# Designing a nanobody against ribosomal protein uL24

The target is large ribosomal subunit protein uL24 from Betaproteobacteria.

Target sequence: MNKIRTGDEVIVLTGIDKGKIGRVLARVDDSYLVVDGVSQVLRHERPDPHREKEGGIHSKTMPIHQSNVAIFNAGTGKADKVKIRILESGQRVRAYKSTGEEIARSEQ

Starting nanobody, numbered sequentially along the chain: QVQLVESGGGSVQAGGSLRLSCAASGSTFDIIIMGWYRQAPGKQRELVAAINNHGQTRYADFVKGRFTISRDNAKNTVYLQMNSLKPEDTAVYYCKAISLGGSSYDGEEDYWGQGTQVTVSS

This is the structural model for those sequences.
């Protein structure tokens, strides 16, 4: 079961992006995530008037291994763990370990 | 070990401004987030604003653009510029720093200042 899902806010635990907070844009596979503003690679592009490109330096967001992020609990302002809570209905929900609060699914 | 020293609190009339400062000293290399929390009498401590080591900011909904958090990396200091103050902003304001040693979230340490009183008269 994937504890970190698209729409979650996460904090980077290591590397040059350590401490950066971003929203998970996509899950690439069981191990890798694309996180907004994290693991960006600069790419120099030439101008291309046929494609209405002005050229210059552009950034591309690369996947990051999920072990290098943690769920971010905005209520406590810190990294947290995800735990699975089983409701009386039998439904499984994700909760912040520190507070027990349910991690809200994005309705966006 | 991280020590936090707050300043800039005091009394102002409604509509006034204050600037809070919090200087960090000691082992500041691993500080990844600094911020301000407040606690009014009879209430729980609540986030006001935070800024991380990459300049990303977060504000509580009640701030509504009235407060601005900033960070001076050379001085290891964060500031809270508080404008358009209201009587309901009256509280003790606490500086907080979060350090993350190593690559594990279990290595997080919280450091708190002693708090500074902000009082807004109607």

All structures and binding changes described here are computational predictions, not measurements.

## CDR3 near target Lys18

What does p.Gly101Pro do in the nanobody's CDR3?

Result: Predicted binding is greatly improved, and this variant becomes the parent sequence. Glycine and proline both only graze target Lys18, and binder Glu108 loses its packing against target Lys78, so the contacts do not explain the gain. Proline may stiffen the loop in a useful shape.

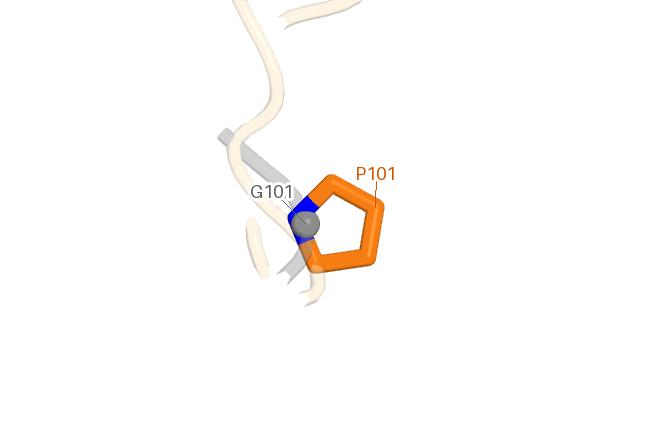
Close-up of p.Gly101Pro, with the old side chain gray and the new one orange; target residues, blue in these close-ups, are too distant to be drawn here. These views use one predicted model apiece and draw its polar contacts as dashes; the description keeps to bonds found in a majority of the models.

## CDR2 and the target's Gly19–Ile21 strand

How does p.Asn52Tyr, in CDR2, compare with the parent?

Result: It ranks far lower. Asn52 hydrogen-bonds to the backbone of target Gly19, whereas tyrosine lies against target Ile11, Ile21 and Phe72 and bonds to the Gly77 backbone. Binder His54 also trades its backbone bond to target Lys18 for one to Ile16. The new contacts apparently cannot make up for the disturbed hydrogen bonds.

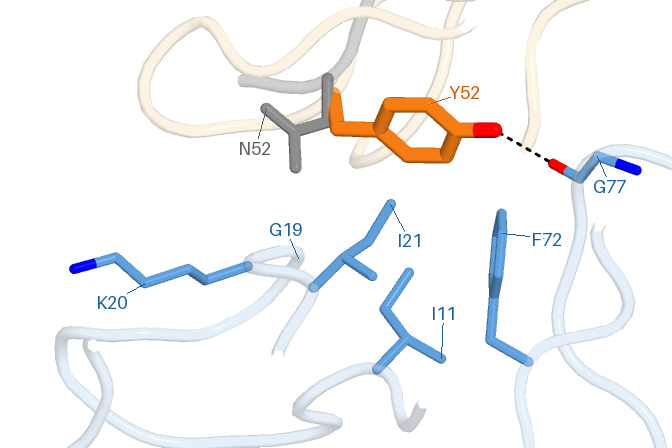
Close-up of p.Asn52Tyr with target Ile11, Gly19, Lys20, Ile21, Phe72 and Gly77.

What about p.Asn53Glu + p.His54Val, next along the loop?

Result: Predicted affinity is much lower, and the complex cannot be modelled reliably. In the parent, Asn53 bonds to the backbone of target Lys18, while His54 bonds to the Asp17 and Lys18 backbone and rests against Asp17, Gly19 and Lys20. Neither glutamate nor valine normally has a side-chain hydrogen-bond donor, which may matter, but their effects cannot be separated.

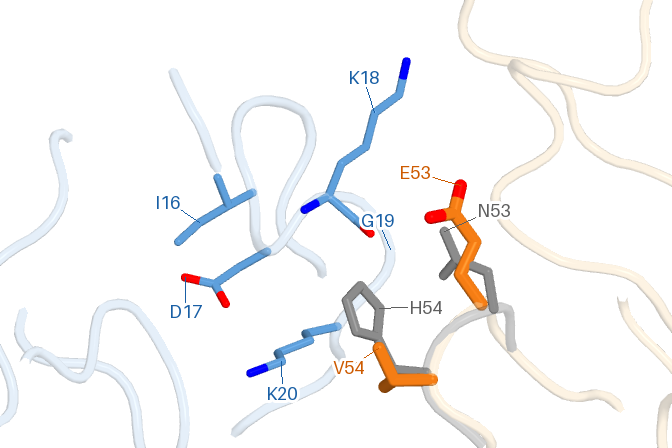
Close-up of p.Asn53Glu + p.His54Val with target Ile16, Asp17, Lys18, Gly19 and Lys20.

How does p.Arg58Lys fare in CDR2?

Result: This mutation is expected to reduce affinity. Arg58 forms a salt bridge with target Glu9 and lies against Phe72 and Ala74, while lysine makes no lasting contact. The charge is the same, so arginine's reach and broad, flat guanidinium group probably matter.

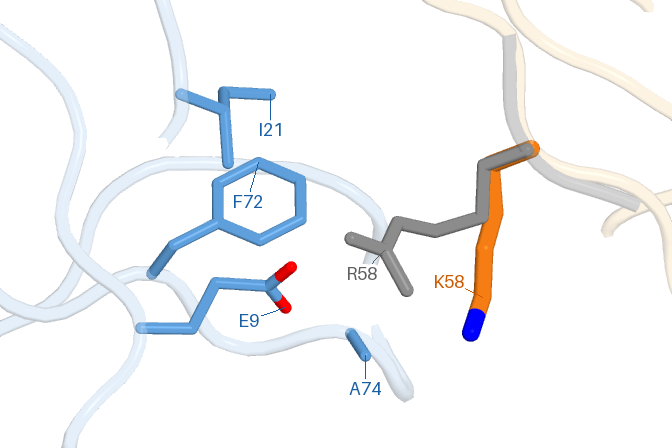
Close-up of p.Arg58Lys with target Glu9, Ile21, Phe72 and Ala74.

What follows from p.Asn52Asp?

Result: The variant badly underperforms in silico, and its placement on the target is uncertain. Aspartate is about the size of asparagine but carries a negative charge and lacks the amide NH₂. It probably cannot reproduce the bond to the backbone of target Gly19.

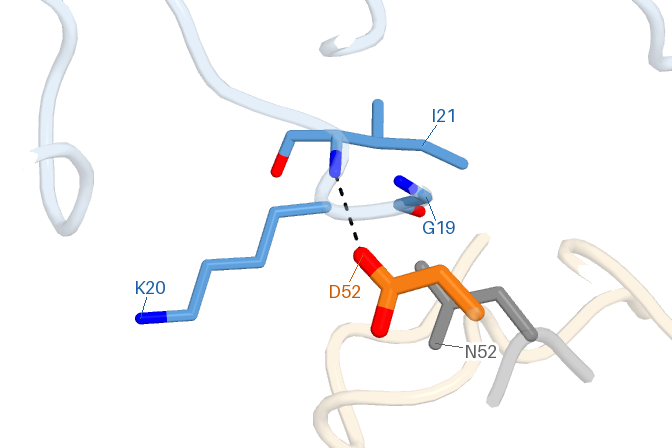
Close-up of p.Asn52Asp with target Gly19, Lys20 and Ile21.

How does p.Asn52Arg + p.Ser103Arg, spanning CDR2 and CDR3, perform?

Result: Predicted binding is sharply reduced, with no dependable model of the complex. The pair replaces the asparagine that bonds to target Gly19 and a serine that only brushes target Leu13 and Thr14. The other results at position 52 make it the likelier cause, though Arg103 may contribute.

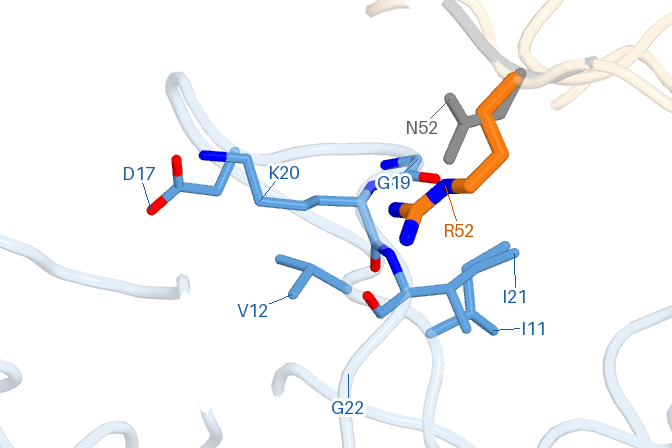
Close-up of p.Asn52Arg, with the variant laid onto the earlier design's pose, beside target Ile11, Val12, Asp17, Gly19, Lys20, Ile21 and Gly22.

What is the effect of p.Gln56Tyr in CDR2?

Result: It ranks far below the parent, and no clear binding arrangement emerges. Gln56 both leans on target Ile21 and hydrogen-bonds to its backbone. A rigid aromatic ring may be unable to do both jobs as the flexible amide side chain does.

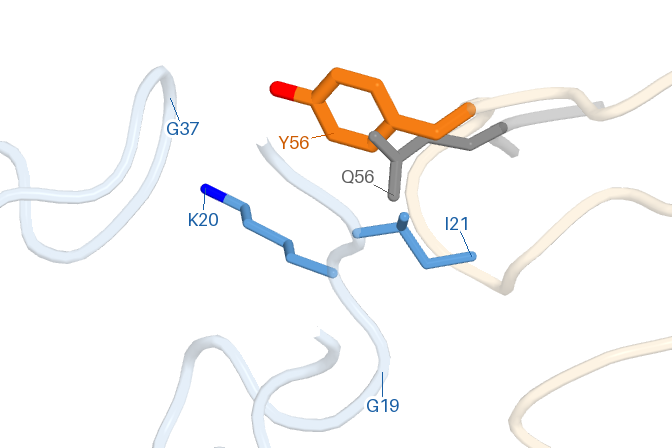
Close-up of p.Gln56Tyr with target Gly19, Lys20, Ile21 and Gly37.

## CDR3 and the surface around target Leu13

What happens with p.Gly102Val in CDR3?

Result: Predicted affinity is lower. The backbone of Gly102 hydrogen-bonds to target Lys18, which valine merely skims. Binder Glu108 regains its packing against target Lys78, while binder Arg58 loses touch with Phe72. A branched side chain may hinder a loop shape that glycine adopts easily.

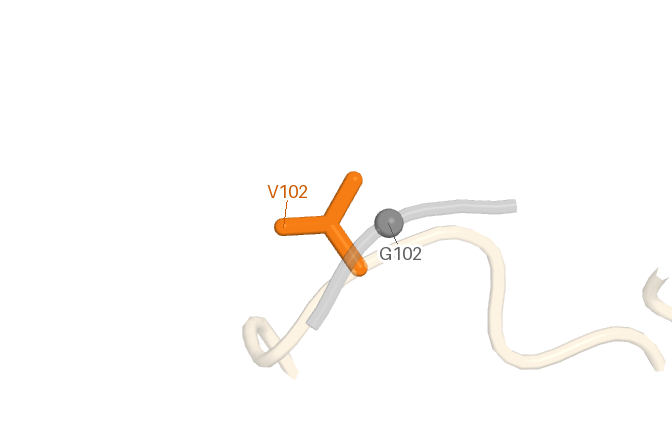
Close-up of p.Gly102Val, with no target residue near enough to be drawn.

How does p.Ile33Val + p.Ser103His, in CDR1 and CDR3, compare?

Result: Predicted binding is essentially unchanged, so the parent stays. Valine gives up faint contacts with target Ile11, Phe72 and Gly77, while histidine settles against Thr14, which serine only brushed. Among other shifts, binder Arg58 exchanges its salt bridge with target Glu9 for a bond to the Ala74 backbone. The mutations may each be neutral or may offset one another.

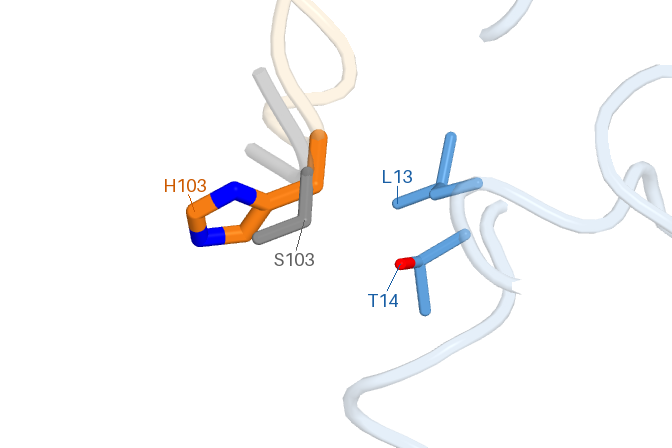
Close-up of p.Ser103His with target Leu13 and Thr14.

And p.Tyr105His, further along CDR3?

Result: It ranks about level with the parent and is not kept. Histidine retains tyrosine's packing against target Ala79, Asp80 and Lys81 and also reaches Leu13. Either ring seems to cover this patch adequately.

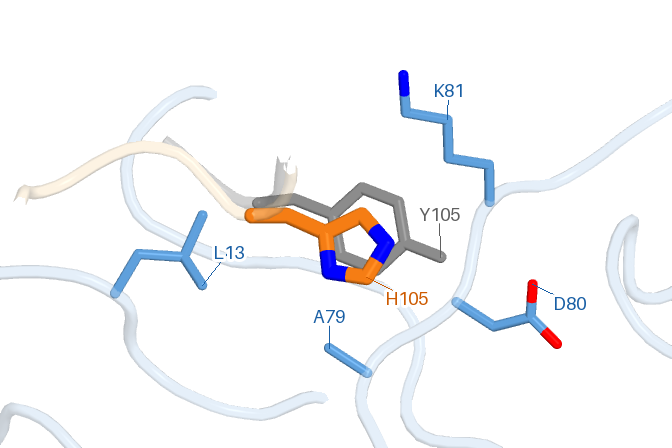
Close-up of p.Tyr105His with target Leu13, Ala79, Asp80 and Lys81.

## Around target Ile21 and Lys78

What does p.Gln56Arg do in CDR2?

Result: A large drop in affinity is predicted, and the nanobody's position becomes uncertain. Arginine can donate hydrogen bonds, but it is longer than glutamine and charged. It may fit poorly where Gln56 meets the backbone of target Ile21, next to the positive Lys20.

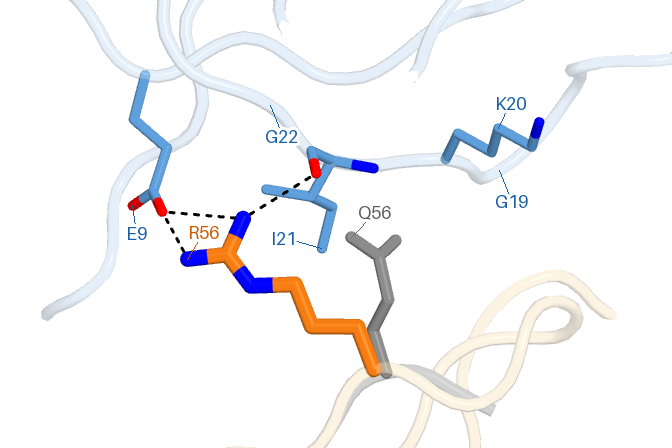
Close-up of p.Gln56Arg with target Glu9, Gly19, Lys20, Ile21 and Gly22.

How does p.Ile98Val perform in CDR3?

Result: Predicted affinity stays about the same, and the parent is retained. Ile98 rests against target Lys78, while the shorter valine only grazes Gly77 and Lys78. Binder Glu108 now packs against that lysine, and framework Lys96 bonds to the backbone of target Thr76, perhaps compensating.

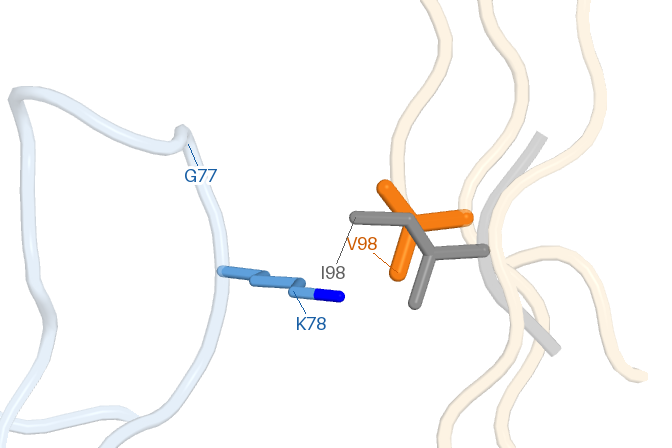
Close-up of p.Ile98Val with target Gly77 and Lys78.

What is the outcome of p.Glu108Gln, also in CDR3?

Result: The variant outperforms the parent in silico and replaces it, carrying Pro101 along. Glu108 forms a salt bridge with target Lys78; glutamine instead lies against Lys78 and Ala79 and hydrogen-bonds to the Ala79 backbone. A neutral amide that can donate a hydrogen bond seems to suit this spot better than a charge.

Elsewhere, binder Lys96 takes over from binder Tyr37 in bonding to the backbone of target Thr76, and binder Arg58 loses its packing against target Phe72 and Ala74.

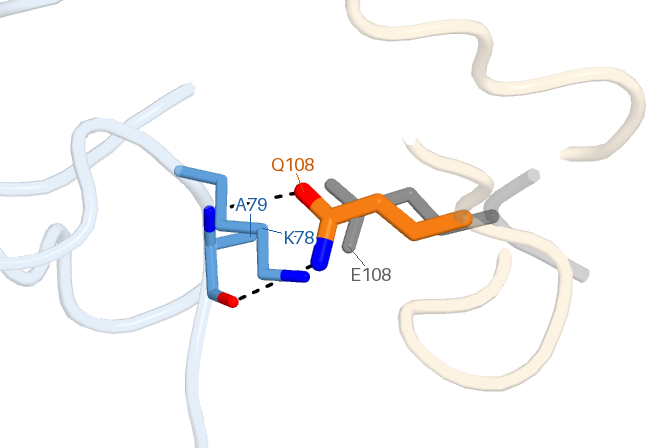
Close-up of p.Glu108Gln with target Lys78 and Ala79.

How does p.Gln56Pro fare in CDR2?

Result: Predicted binding is reduced. Proline keeps neither the hydrogen bond nor the packing that glutamine makes with target Ile21, and binder Ile32 loses contact with target Lys18. Together with the tyrosine and arginine variants, this suggests that glutamine's length and amide group both fit the site.

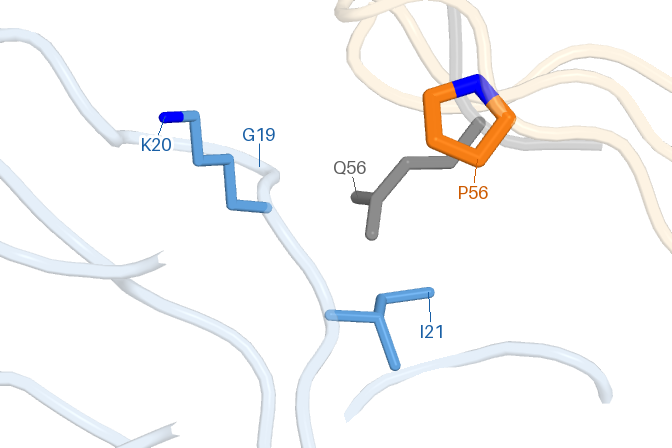
Close-up of p.Gln56Pro with target Gly19, Lys20 and Ile21.

## CDR1 and CDR2 at target Lys18 and Gly19

What comes of p.Asp30Ser in CDR1?

Result: It ranks much the same as the parent, which stays in place. Asp30 has only a glancing contact with target Lys18, and serine has no consistent one. The negative charge appears to contribute little in this parent.

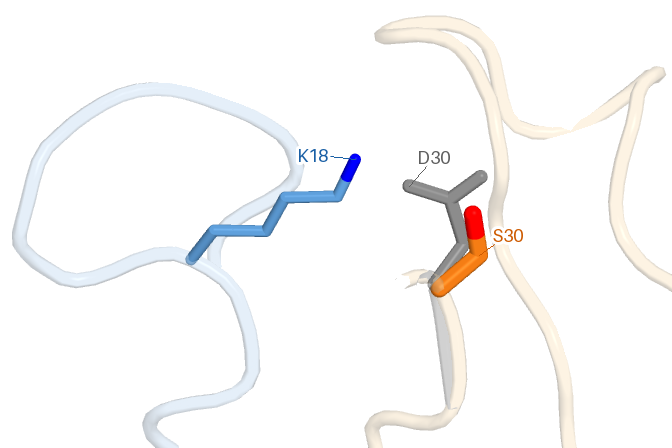
Close-up of p.Asp30Ser with target Lys18.

What about p.Asn52Ile in CDR2?

Result: This mutation is expected to reduce affinity severely, and the modelled complex is unreliable. Isoleucine's hydrocarbon side chain cannot make asparagine's bond to the backbone of target Gly19. Aromatic, charged and aliphatic replacements all fare poorly, pointing to a need for a small, neutral hydrogen-bonding group.

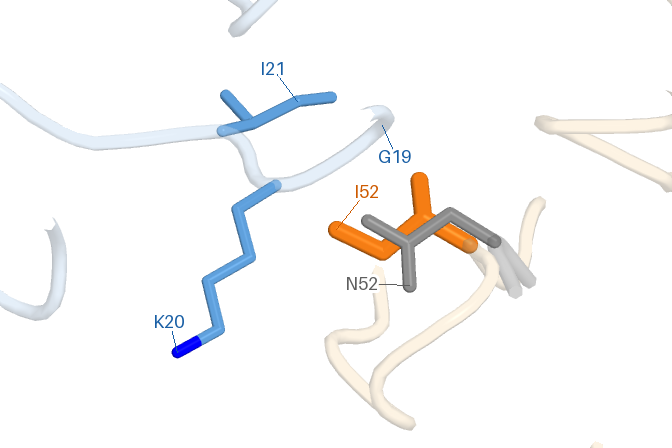
Close-up of p.Asn52Ile with target Gly19, Lys20 and Ile21.

How does the neighboring p.Asn53Thr compare?

Result: Predicted binding shows no real change, and the mutation is not adopted. Threonine loses the bond to the backbone of target Lys18 and only brushes that residue, while binder Arg58 regains contact with target Phe72. The Asn53 bond therefore seems dispensable, hinting that the earlier double mutation suffered from the glutamate's charge, the loss of His54, or both.

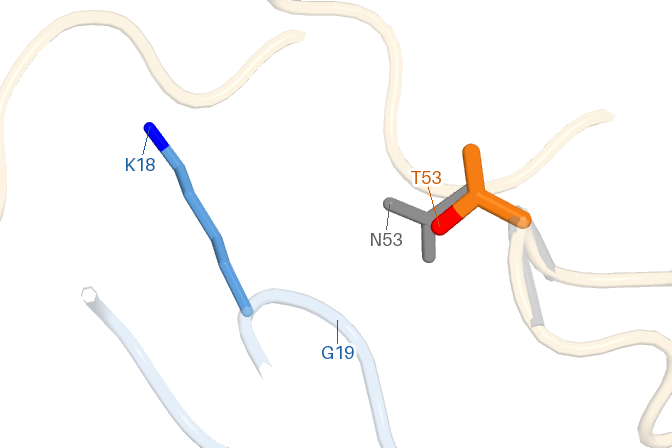
Close-up of p.Asn53Thr with target Lys18 and Gly19.

What is the effect of p.Ile32Val in CDR1?

Result: The variant performs about as well as the parent in silico and is not carried forward. Both side chains sit against target Lys18 and Gly19, and binder Ile33 gains packing against target Phe72. Isoleucine's extra carbon appears unnecessary.

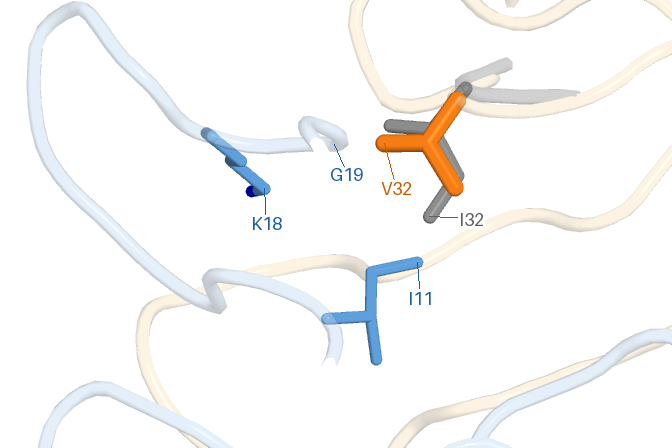
Close-up of p.Ile32Val with target Ile11, Lys18 and Gly19.

## CDR3 at target Ala79–Lys81

How does p.Tyr105Pro + p.Gly107Ser perform in CDR3?

Result: Predicted affinity is higher, and both mutations enter the parent sequence. Proline keeps tyrosine's contacts with target Ala79, Asp80 and Lys81 and adds Leu13 and Ala70. Neither glycine nor serine at 107 contacts the target consistently. Binder Asp106 gains a salt bridge with target Lys81, while binder Gly102 loses its backbone bond to target Lys18. The loop may settle into a better-fitting shape, but neither mutation can be credited alone.

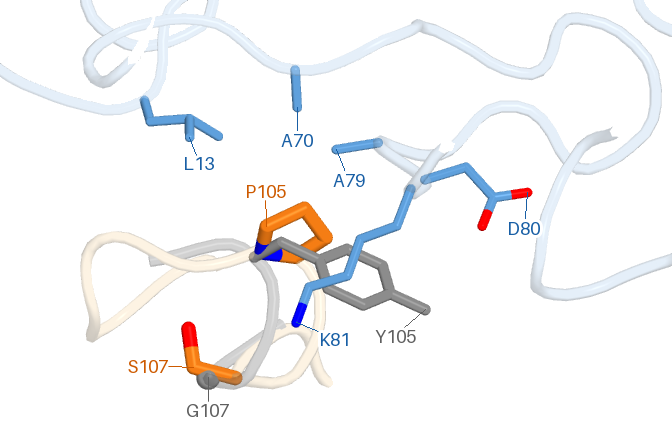
Close-up of p.Tyr105Pro + p.Gly107Ser with target Leu13, Ala70, Ala79, Asp80 and Lys81.

## What this target wants from a binder

The best design is p.Gly101Pro + p.Tyr105Pro + p.Gly107Ser + p.Glu108Gln. It ranks far higher than the starting nanobody, and its interface is modelled with confidence.

Final sequence: QVQLVESGGGSVQAGGSLRLSCAASGSTFDIIIMGWYRQAPGKQRELVAAINNHGQTRYADFVKGRFTISRDNAKNTVYLQMNSLKPEDTAVYYCKAISLPGSSPDSQEDYWGQGTQVTVSS

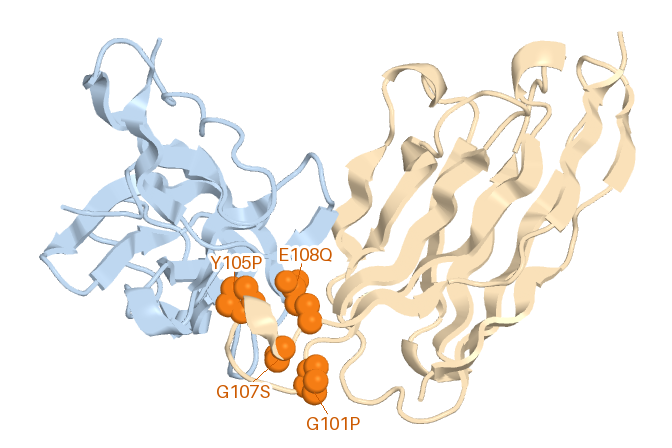
The whole final complex, with the target pale blue, the binder pale orange and the side chains that differ from the start shown as orange spheres.

The predictions favor a CDR2 that hydrogen-bonds to the target backbone from Asp17 to Ile21. Binder Asn52 and Gln56, both neutral amides, rank above every replacement tried. His54 bonds to the same stretch and is prudent to keep, though it is never changed alone. At binder position 58, facing target Glu9, arginine is preferred to lysine.

In CDR3, they favor proline at 101, glycine over valine at 102, the Pro105 and Ser107 pair, and glutamine at 108 to meet the backbone of target Ala79. In the final model, binder Leu100 lies against target Leu13 and Lys18, and binder Asp30, Asp106 and Asp110 form salt bridges with target Lys18, Lys81 and Lys78, respectively. Positions 100, 106 and 110 are untested, while 30, 32, 53 and 98 each accept the modest change tried.

The predictions argue against bulky, charged or purely hydrophobic replacements for the amides at 52 and 56. They also caution against judging a design by its added contacts or salt bridges alone: on this target, well-placed backbone hydrogen bonds and the shape of CDR3 appear to matter more.